# Mutating a minibinder against a DUF4176 protein

The target was a DUF4176 domain-containing protein from an unclassified Bifidobacterium.

Target sequence: MFRTDEWLPIGSVVHVEDTNRLLMIAGAMQRDEATGKLWDYMGYPYPEGSTDPLKGVLFNKSGVDGVYSIGYLPAEGLNYLQMLKENEPEYLKAKEQAGSGADSVPADDGDEPAGDGGEA

Starting binder sequence: HEEDEDEDEEEEEKLEKILDRILDELFEFAAAIRKYPELTEDFNELQQKAQKLFNAFFYGRLPDPEETKKELKEIAKLAAKLRKKIAEKEQ

The two are predicted to dock like this:
């Protein structure tokens, strides 16, 4: 049931390896605009959610090492997950071409300057 | 290896497989709802019961075994009813 190699619904609460916080999944097949790389998910720290929508944590399915809650699955939600599954071959091709980083490393630590006081 | 631990793991694996089957059925029904949106309320009733068990399973807060079996029976009845209604629409 909801194996981590399958697409989890938006709103699912997960743990990602090498992180200290639970994350709520807020997007799938996400592009890091700074690097052009593609990531399976974007999530926000749970329970705070999106305090800064530009500071989401990017991660891959392979980085998920725990599932704590499955997001709400109306018919439209299940159809969306099925559409993700059907599009996955092209997504994986584009992801490989975009040079995605390590599957379990959050992208905004490696690809953007940290939000230190000097850059605000 | 202990007998109690083995029985608990076996029961949890059986439940997980049942929940996987329910999820597969939900995907199938959700595709049909796109064609027959008038069945949305029947789907919602099934989905809400299933969703409750999915989350209870992940949080480790399943009802006692007898209540869990009762809920699974209700889900099976709702799934069979919805499958019949979909089949009638496709005649």
């Amino acid at each position: 049931m909801f194996r981590t190699d399958e697409w989890l619904p938006i709103g699912s609460v997960v743990h990602v390896e090498d992180t200290n916080r639970l994350l709520m999944i807020a997007g799938a097949m996400q592009r890091d605009e700074a690097t052009g790389k593609l990531w399976d998910y974007m999530g926000y720290p749970y329970p705070e959610g999106s305090t800064d929508p530009l500071k989401g944590v990017l991660f891959n399915k392979s980085g998920v090492d725990g599932v704590y809650s499955i997001g709400y699955l109306p018919a439209e939600g299940l159809n969306y997950l099925q559409m993700l599954k059907e599009n996955e071959p092209e997504y994986l091709k584009a992801k490989e071409q975009a040079g995605s980083g390590a599957d379990s490393v959050p992208a905004d630590d490696g690809d953007e300057p940290a939000g230190d006081g000097g850059e605000a | 290896h202990e007998e109690d631990e083995d029985e608990d793991e076996e029961e949890e694996e059986k439940l997980e497989k049942i929940l996987d089957r329910i999820l597969d059925e939900l995907f199938e029904f959700a595709a049909a709802i796109r064609k027959y949106p008038e069945l949305t309320e029947d789907f919602n009733e099934l989905q809400q019961k299933a969703q409750k068990l999915f989350n209870a399973f992940f949080y480790g807060r399943l009802p006692d075994p007898e209540e869990t079996k009762k809920e699974l029976k209700e889900i099976a009845k709702l799934a069979a009813k919805l499958r019949k209604k979909i089949a009638e629409k496709e005649q």

All structures and binding effects described here were computed, and none was measured.

## Helix 1 and the target helix

The F27H mutant's predicted affinity for the target fell sharply. Phe27, on the binder's first helix, had rested against Leu78 and Leu81 of a target helix, whereas histidine reached only Leu78. A smaller, more polar ring was probably a poor cover for this hydrophobic patch, and the starting design remained the template.

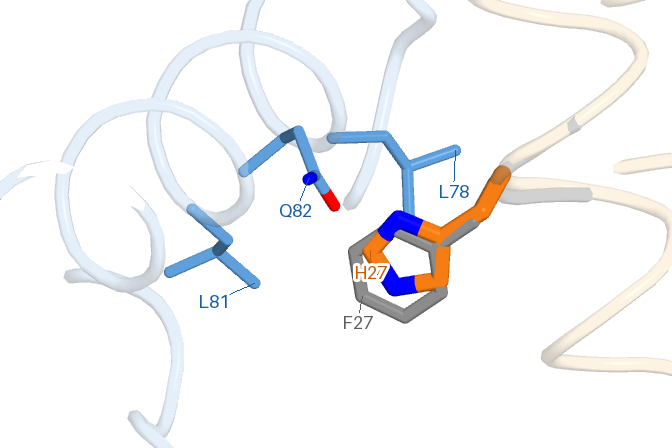
F27H beside target Leu78, Leu81 and Gln82, with the old side chain gray, the new one orange and the target's residues blue. Each close-up shows one of several predicted models, with close polar atoms joined by dashes; the text counts only contacts that most of the models share.

With L19V and A30G together, modelled binding dropped far below the template's. On helix 1, Leu19 had touched target Met1, while valine met Phe2 instead. Binder Ala30 had nestled against target Ala75 and Leu78, with a backbone hydrogen bond to Asn79, but glycine only grazed Asn79, and nearby binder Ile33 lost hold of Ala75. Glycine removes a methyl group and tends to loosen a helix, a plausible cause, though L19V may have shared the blame.

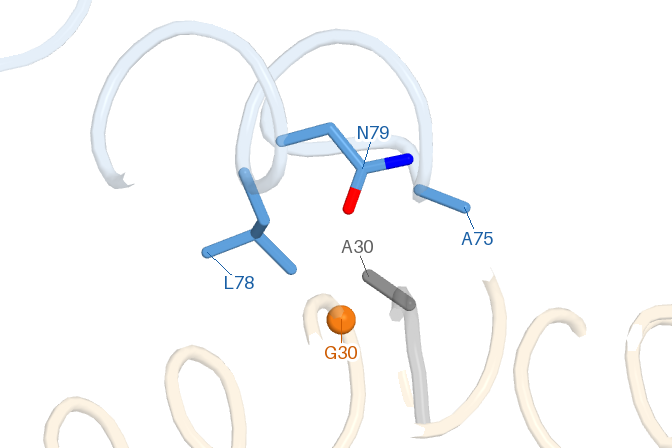
A30G with target Ala75, Leu78 and Asn79.

Next came R34K with L46I, a pair predicted to help binding. Lysine lay against target Asn79 just as arginine had, and position 46, on helix 2, made no steady target contact with either side chain. The contacts did not explain the gain or assign it to either mutation. Both were carried into the new template.

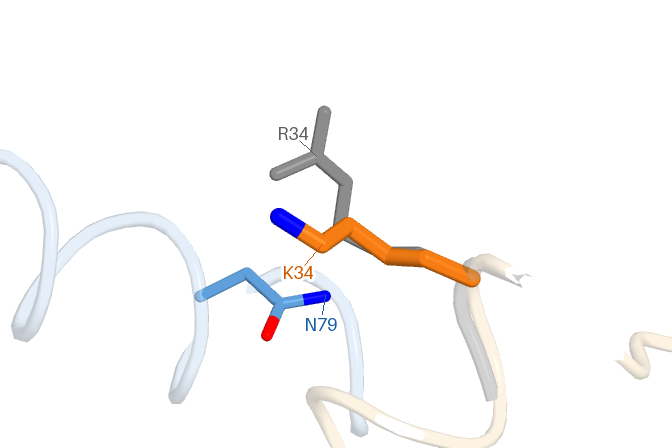
R34K next to target Asn79.

## Helix 2 and the target's N-terminus

The F54L mutant's predicted affinity was essentially maintained. Binder Phe54 had touched target Met1, and leucine met Phe2 instead. Binder Leu19 made the same switch, while Asp20 left Met1 and formed a salt bridge with target Arg3. The target's N-terminus seemed able to settle in more than one way, and the template kept phenylalanine.

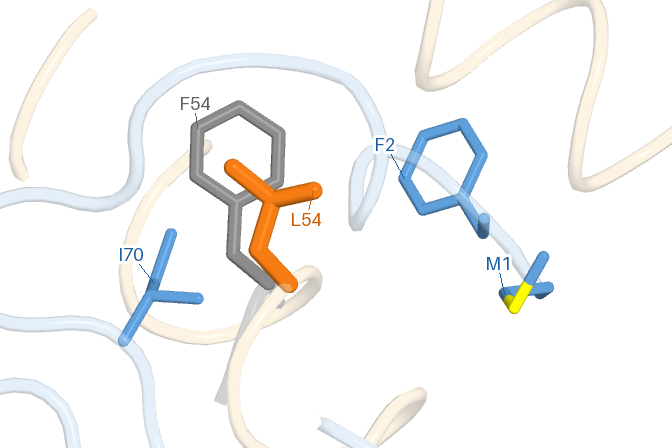
F54L among target Met1, Phe2 and Ile70.

## Around binder position 30

Modelled binding moved steeply downward with A30R and K34T. In the template, Ala30 sat close against the target helix, with Lys34 on target Asn79 a turn away. The mutant could not be placed reliably, so its contacts were unknown. A long, charged arginine would be hard to accommodate where a methyl group had fitted, although losing the lysine could also have mattered.

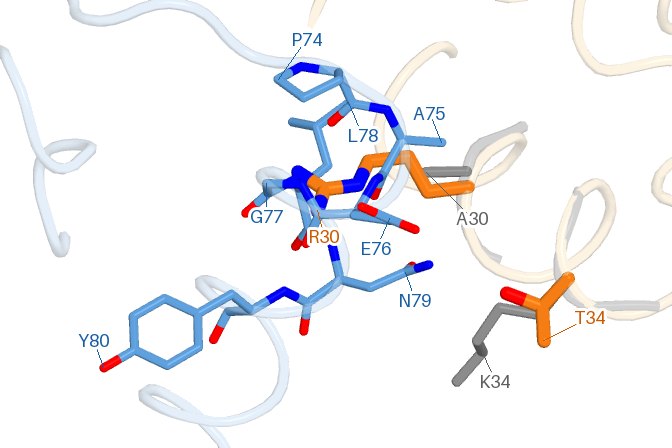
A30R and K34T, laid onto the earlier design's pose, beside the target segment from Pro74 to Tyr80.

Then there was A30H with I33F, which badly hurt predicted binding. Binder Ala30 and Ile33 had both leaned on target Ala75, and with rings at both positions no dependable arrangement emerged. Crowding was a reasonable inference. Alanine appeared well suited to position 30, but every replacement there had come with a second mutation.

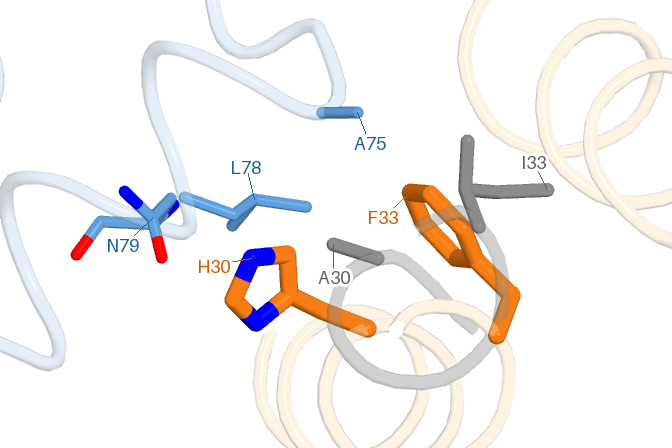
A30H and I33F near target Ala75, Leu78 and Asn79.

## Helix 1 and the target's N-terminus

The E16R mutant's computed affinity stayed about level. Binder Glu16 had only brushed target Met1, and arginine lay more fully against it. Since even a charge reversal made little difference, this position was probably peripheral. The mutation was not kept.

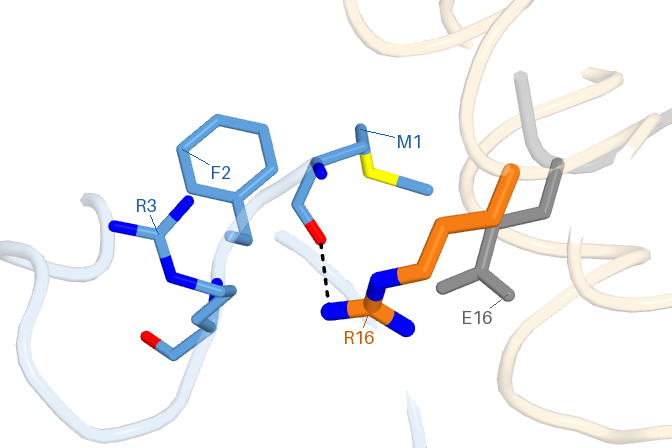
E16R alongside target Met1, Phe2 and Arg3.

## The target loop from Ile70 to Pro74

After Q47W, modelled binding fell far below the template's. Gln47, on helix 2, had lain against target Tyr72 and Leu73 and hydrogen-bonded to the Leu73 backbone. The tryptophan mutant gave no trustworthy complex. A bulky, rigid indole presumably could not fit against the loop as the slender amide had.

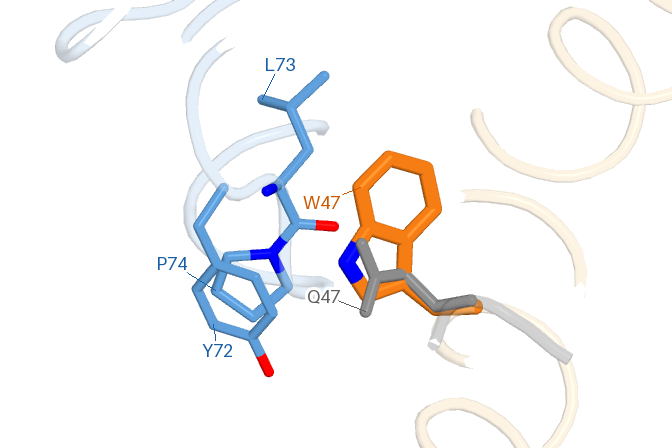
Q47W at target Tyr72, Leu73 and Pro74.

Q51S, a turn along the same helix, left predicted binding about unchanged. Binder Gln51 had hydrogen-bonded to the backbone of target Ile70, Gly71 and Leu73. Serine scarcely reached Leu73, and binder Gln47 also lost its bond to the loop. New salt bridges from binder Glu16 and Asp20 to target Arg3 may have compensated. The template retained glutamine, though its hydrogen bonds appeared dispensable here.

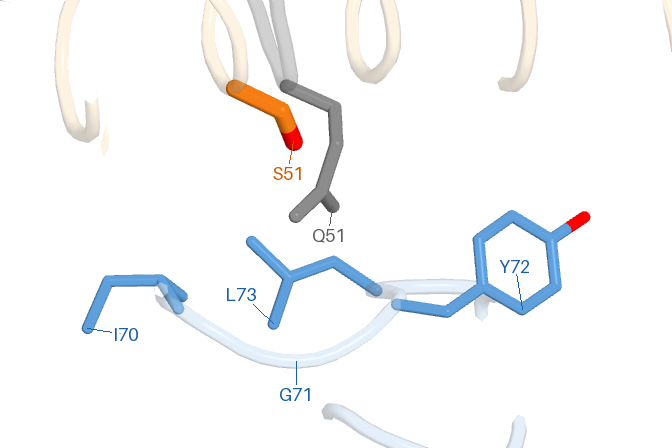
Q51S facing target Ile70, Gly71, Tyr72 and Leu73.

The mutant combining L23I and Q51I had a much lower predicted affinity, and its position on the target was uncertain. Binder Leu23 had touched target Phe2, and a branch nearer the backbone might have disturbed that fit. Isoleucine at 51 could have buried the loop's polar backbone without offering a partner, whereas small, polar serine might have left room for water. Neither mutation was tested alone.

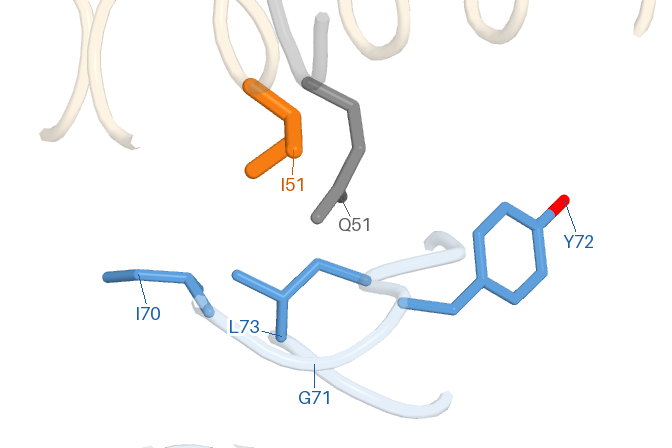
Q51I against the target loop from Ile70 to Leu73.

## Helix 2, the target strand and its surroundings

With L26N and F58L, modelled binding went sharply down, and no convincing complex was obtained. Binder Leu26 had only skimmed target Leu78, while Phe58 had spanned target Met1, Phe2, Val67 and Ile70. Asparagine is polar and a poor helix former, so it might have weakened the binder's own fold, but its effect could not be separated from that of F58L.

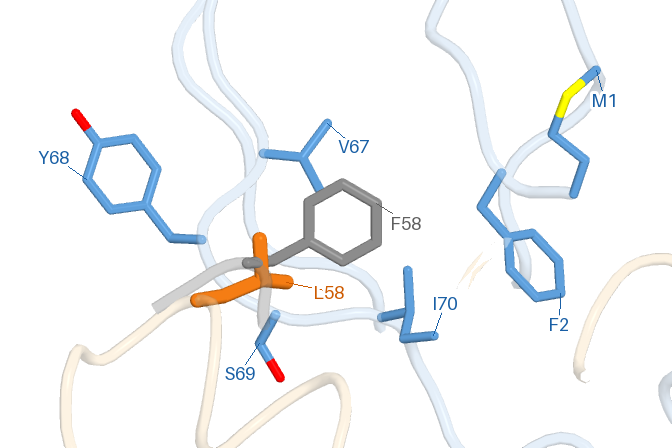
F58L with target Met1, Phe2 and Val67 through Ile70.

F58V came next, on its own, and was predicted to strengthen binding. Of the phenylalanine's target partners, valine kept only Ile70, and binder Asn55 now also rested on that residue. A compact hydrophobic group may have let helix 2 seat more comfortably. The ring was evidently unnecessary, which cast more suspicion on L26N in the previous mutant. Val58 joined the template.

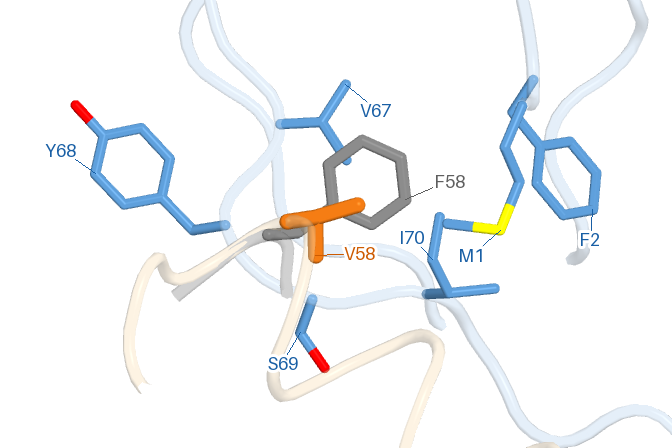
F58V beside target Met1, Phe2 and Val67 through Ile70.

The N55Y mutant's predicted affinity decreased. Binder Asn55 had hydrogen-bonded to Ser69 on the target strand and to the backbone of Ile70. Tyrosine merely lay against Ser69, and binder Gln51 lost its own bond to Ile70. A short amide seemed to match these polar groups better than a large ring, so asparagine stayed.

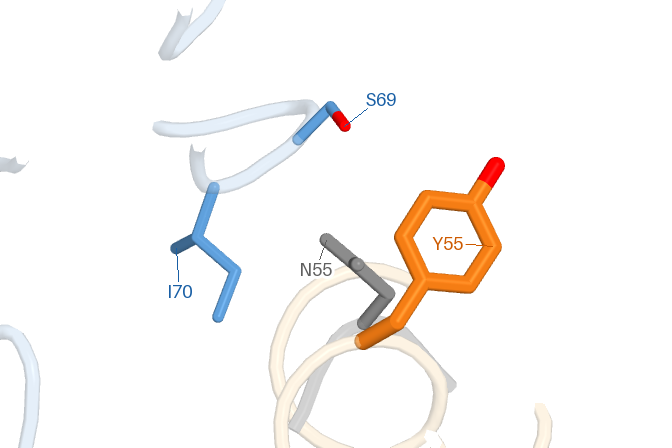
N55Y at target Ser69 and Ile70.

Modelled binding moved neither clearly up nor down after F54V. Valine exchanged phenylalanine's contact with target Met1 for Phe2 and Ile70, while binder Glu16 and Asp20 let go of Met1. As with leucine, the N-terminal contacts were reshuffled at no evident cost, suggesting that position 54 accepted hydrophobic side chains of various sizes. The template was unchanged.

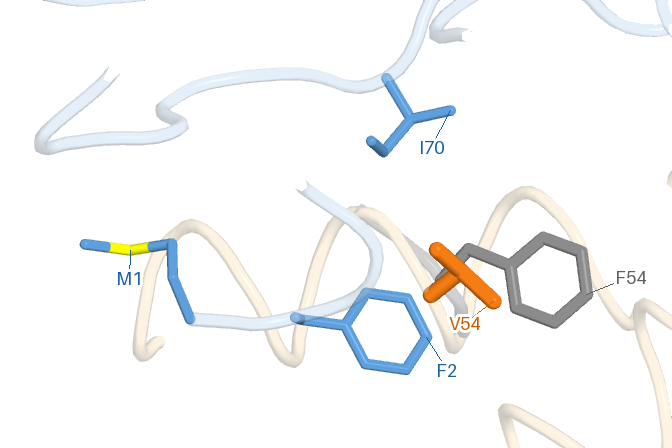
F54V among target Met1, Phe2 and Ile70.

Y59Q, further along helix 2, improved predicted binding. Binder Tyr59 had rested on target Tyr68, whereas glutamine hydrogen-bonded to that residue's backbone. An exposed strand backbone offers polar groups that a flexible amide can reach, which probably outweighed the loss of aromatic contact. Binder Glu16 and Asp20 also shed some contact with target Met1. Gln59 was carried forward.

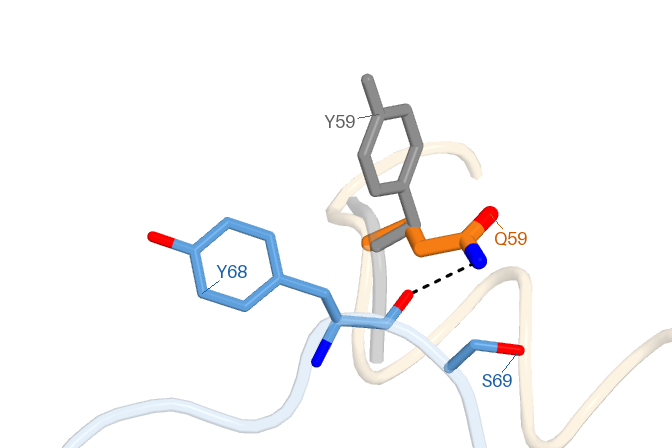
Y59Q next to target Tyr68 and Ser69.

The N55L mutant's predicted affinity dropped heavily. Leucine touched target Ser69 and Ile70 but could not reproduce asparagine's hydrogen bonds to them. Binder Gln47 and Gln51 also lost their bonds to the target's Leu73 backbone, and Val58 slipped from Ile70 to Met1. Together with N55Y, this suggested that the amide helped hold helix 2 in register, and the mutation was discarded.

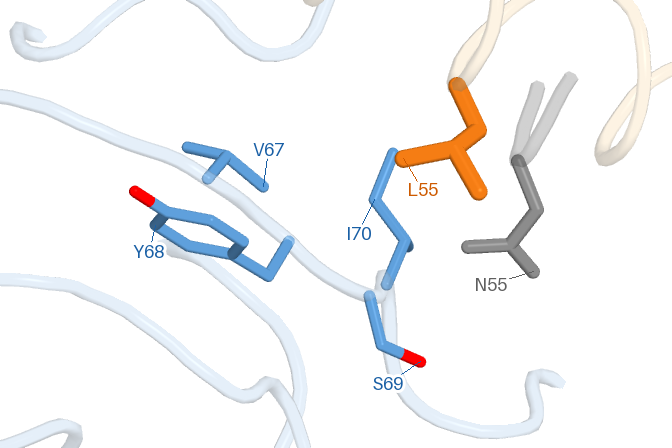
N55L beside target Val67, Tyr68, Ser69 and Ile70.

## What the target wants from a binder

The best design carried R34K, L46I, F58V and Y59Q. It was predicted to bind far better than the starting design, with a confidently modelled interface.

Final binder sequence: HEEDEDEDEEEEEKLEKILDRILDELFEFAAAIKKYPELTEDFNEIQQKAQKLFNAFVQGRLPDPEETKKELKEIAKLAAKLRKKIAEKEQ

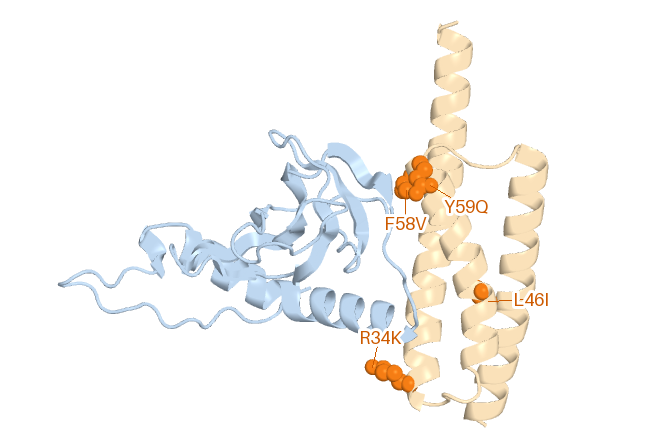
The whole final complex, with the target pale blue, the binder pale orange and side chains that differ from the start as orange spheres.

Against the target helix, the predictions favored close hydrophobic contact: a large nonpolar ring at binder position 27 over Leu78 and Leu81, and probably a small alanine at 30 against Ala75 and Leu78. Binder Ile33 and Phe43 completed this patch, and Lys34 lay on target Asn79.

Along the target strand and adjoining loop, they favored amides that could form hydrogen bonds, mostly to backbone: binder Gln47 to Leu73, Asn55 to Ser69 and Ile70, and Gln59 to Tyr68. Binder Gln51 joined this network, though serine was tolerated. A compact valine at 58 suited target Val67 and Ile70. Contacts with the target's N-terminus were more forgiving, with arginine accepted at binder position 16 and smaller hydrophobic side chains at 54.

The predictions argued against histidine at binder position 27, tryptophan at 47, and tyrosine or leucine at 55. On the weaker evidence of double mutants, they also discouraged glycine or bulky residues at 30, asparagine at 26, and isoleucine at 23 and 51 together.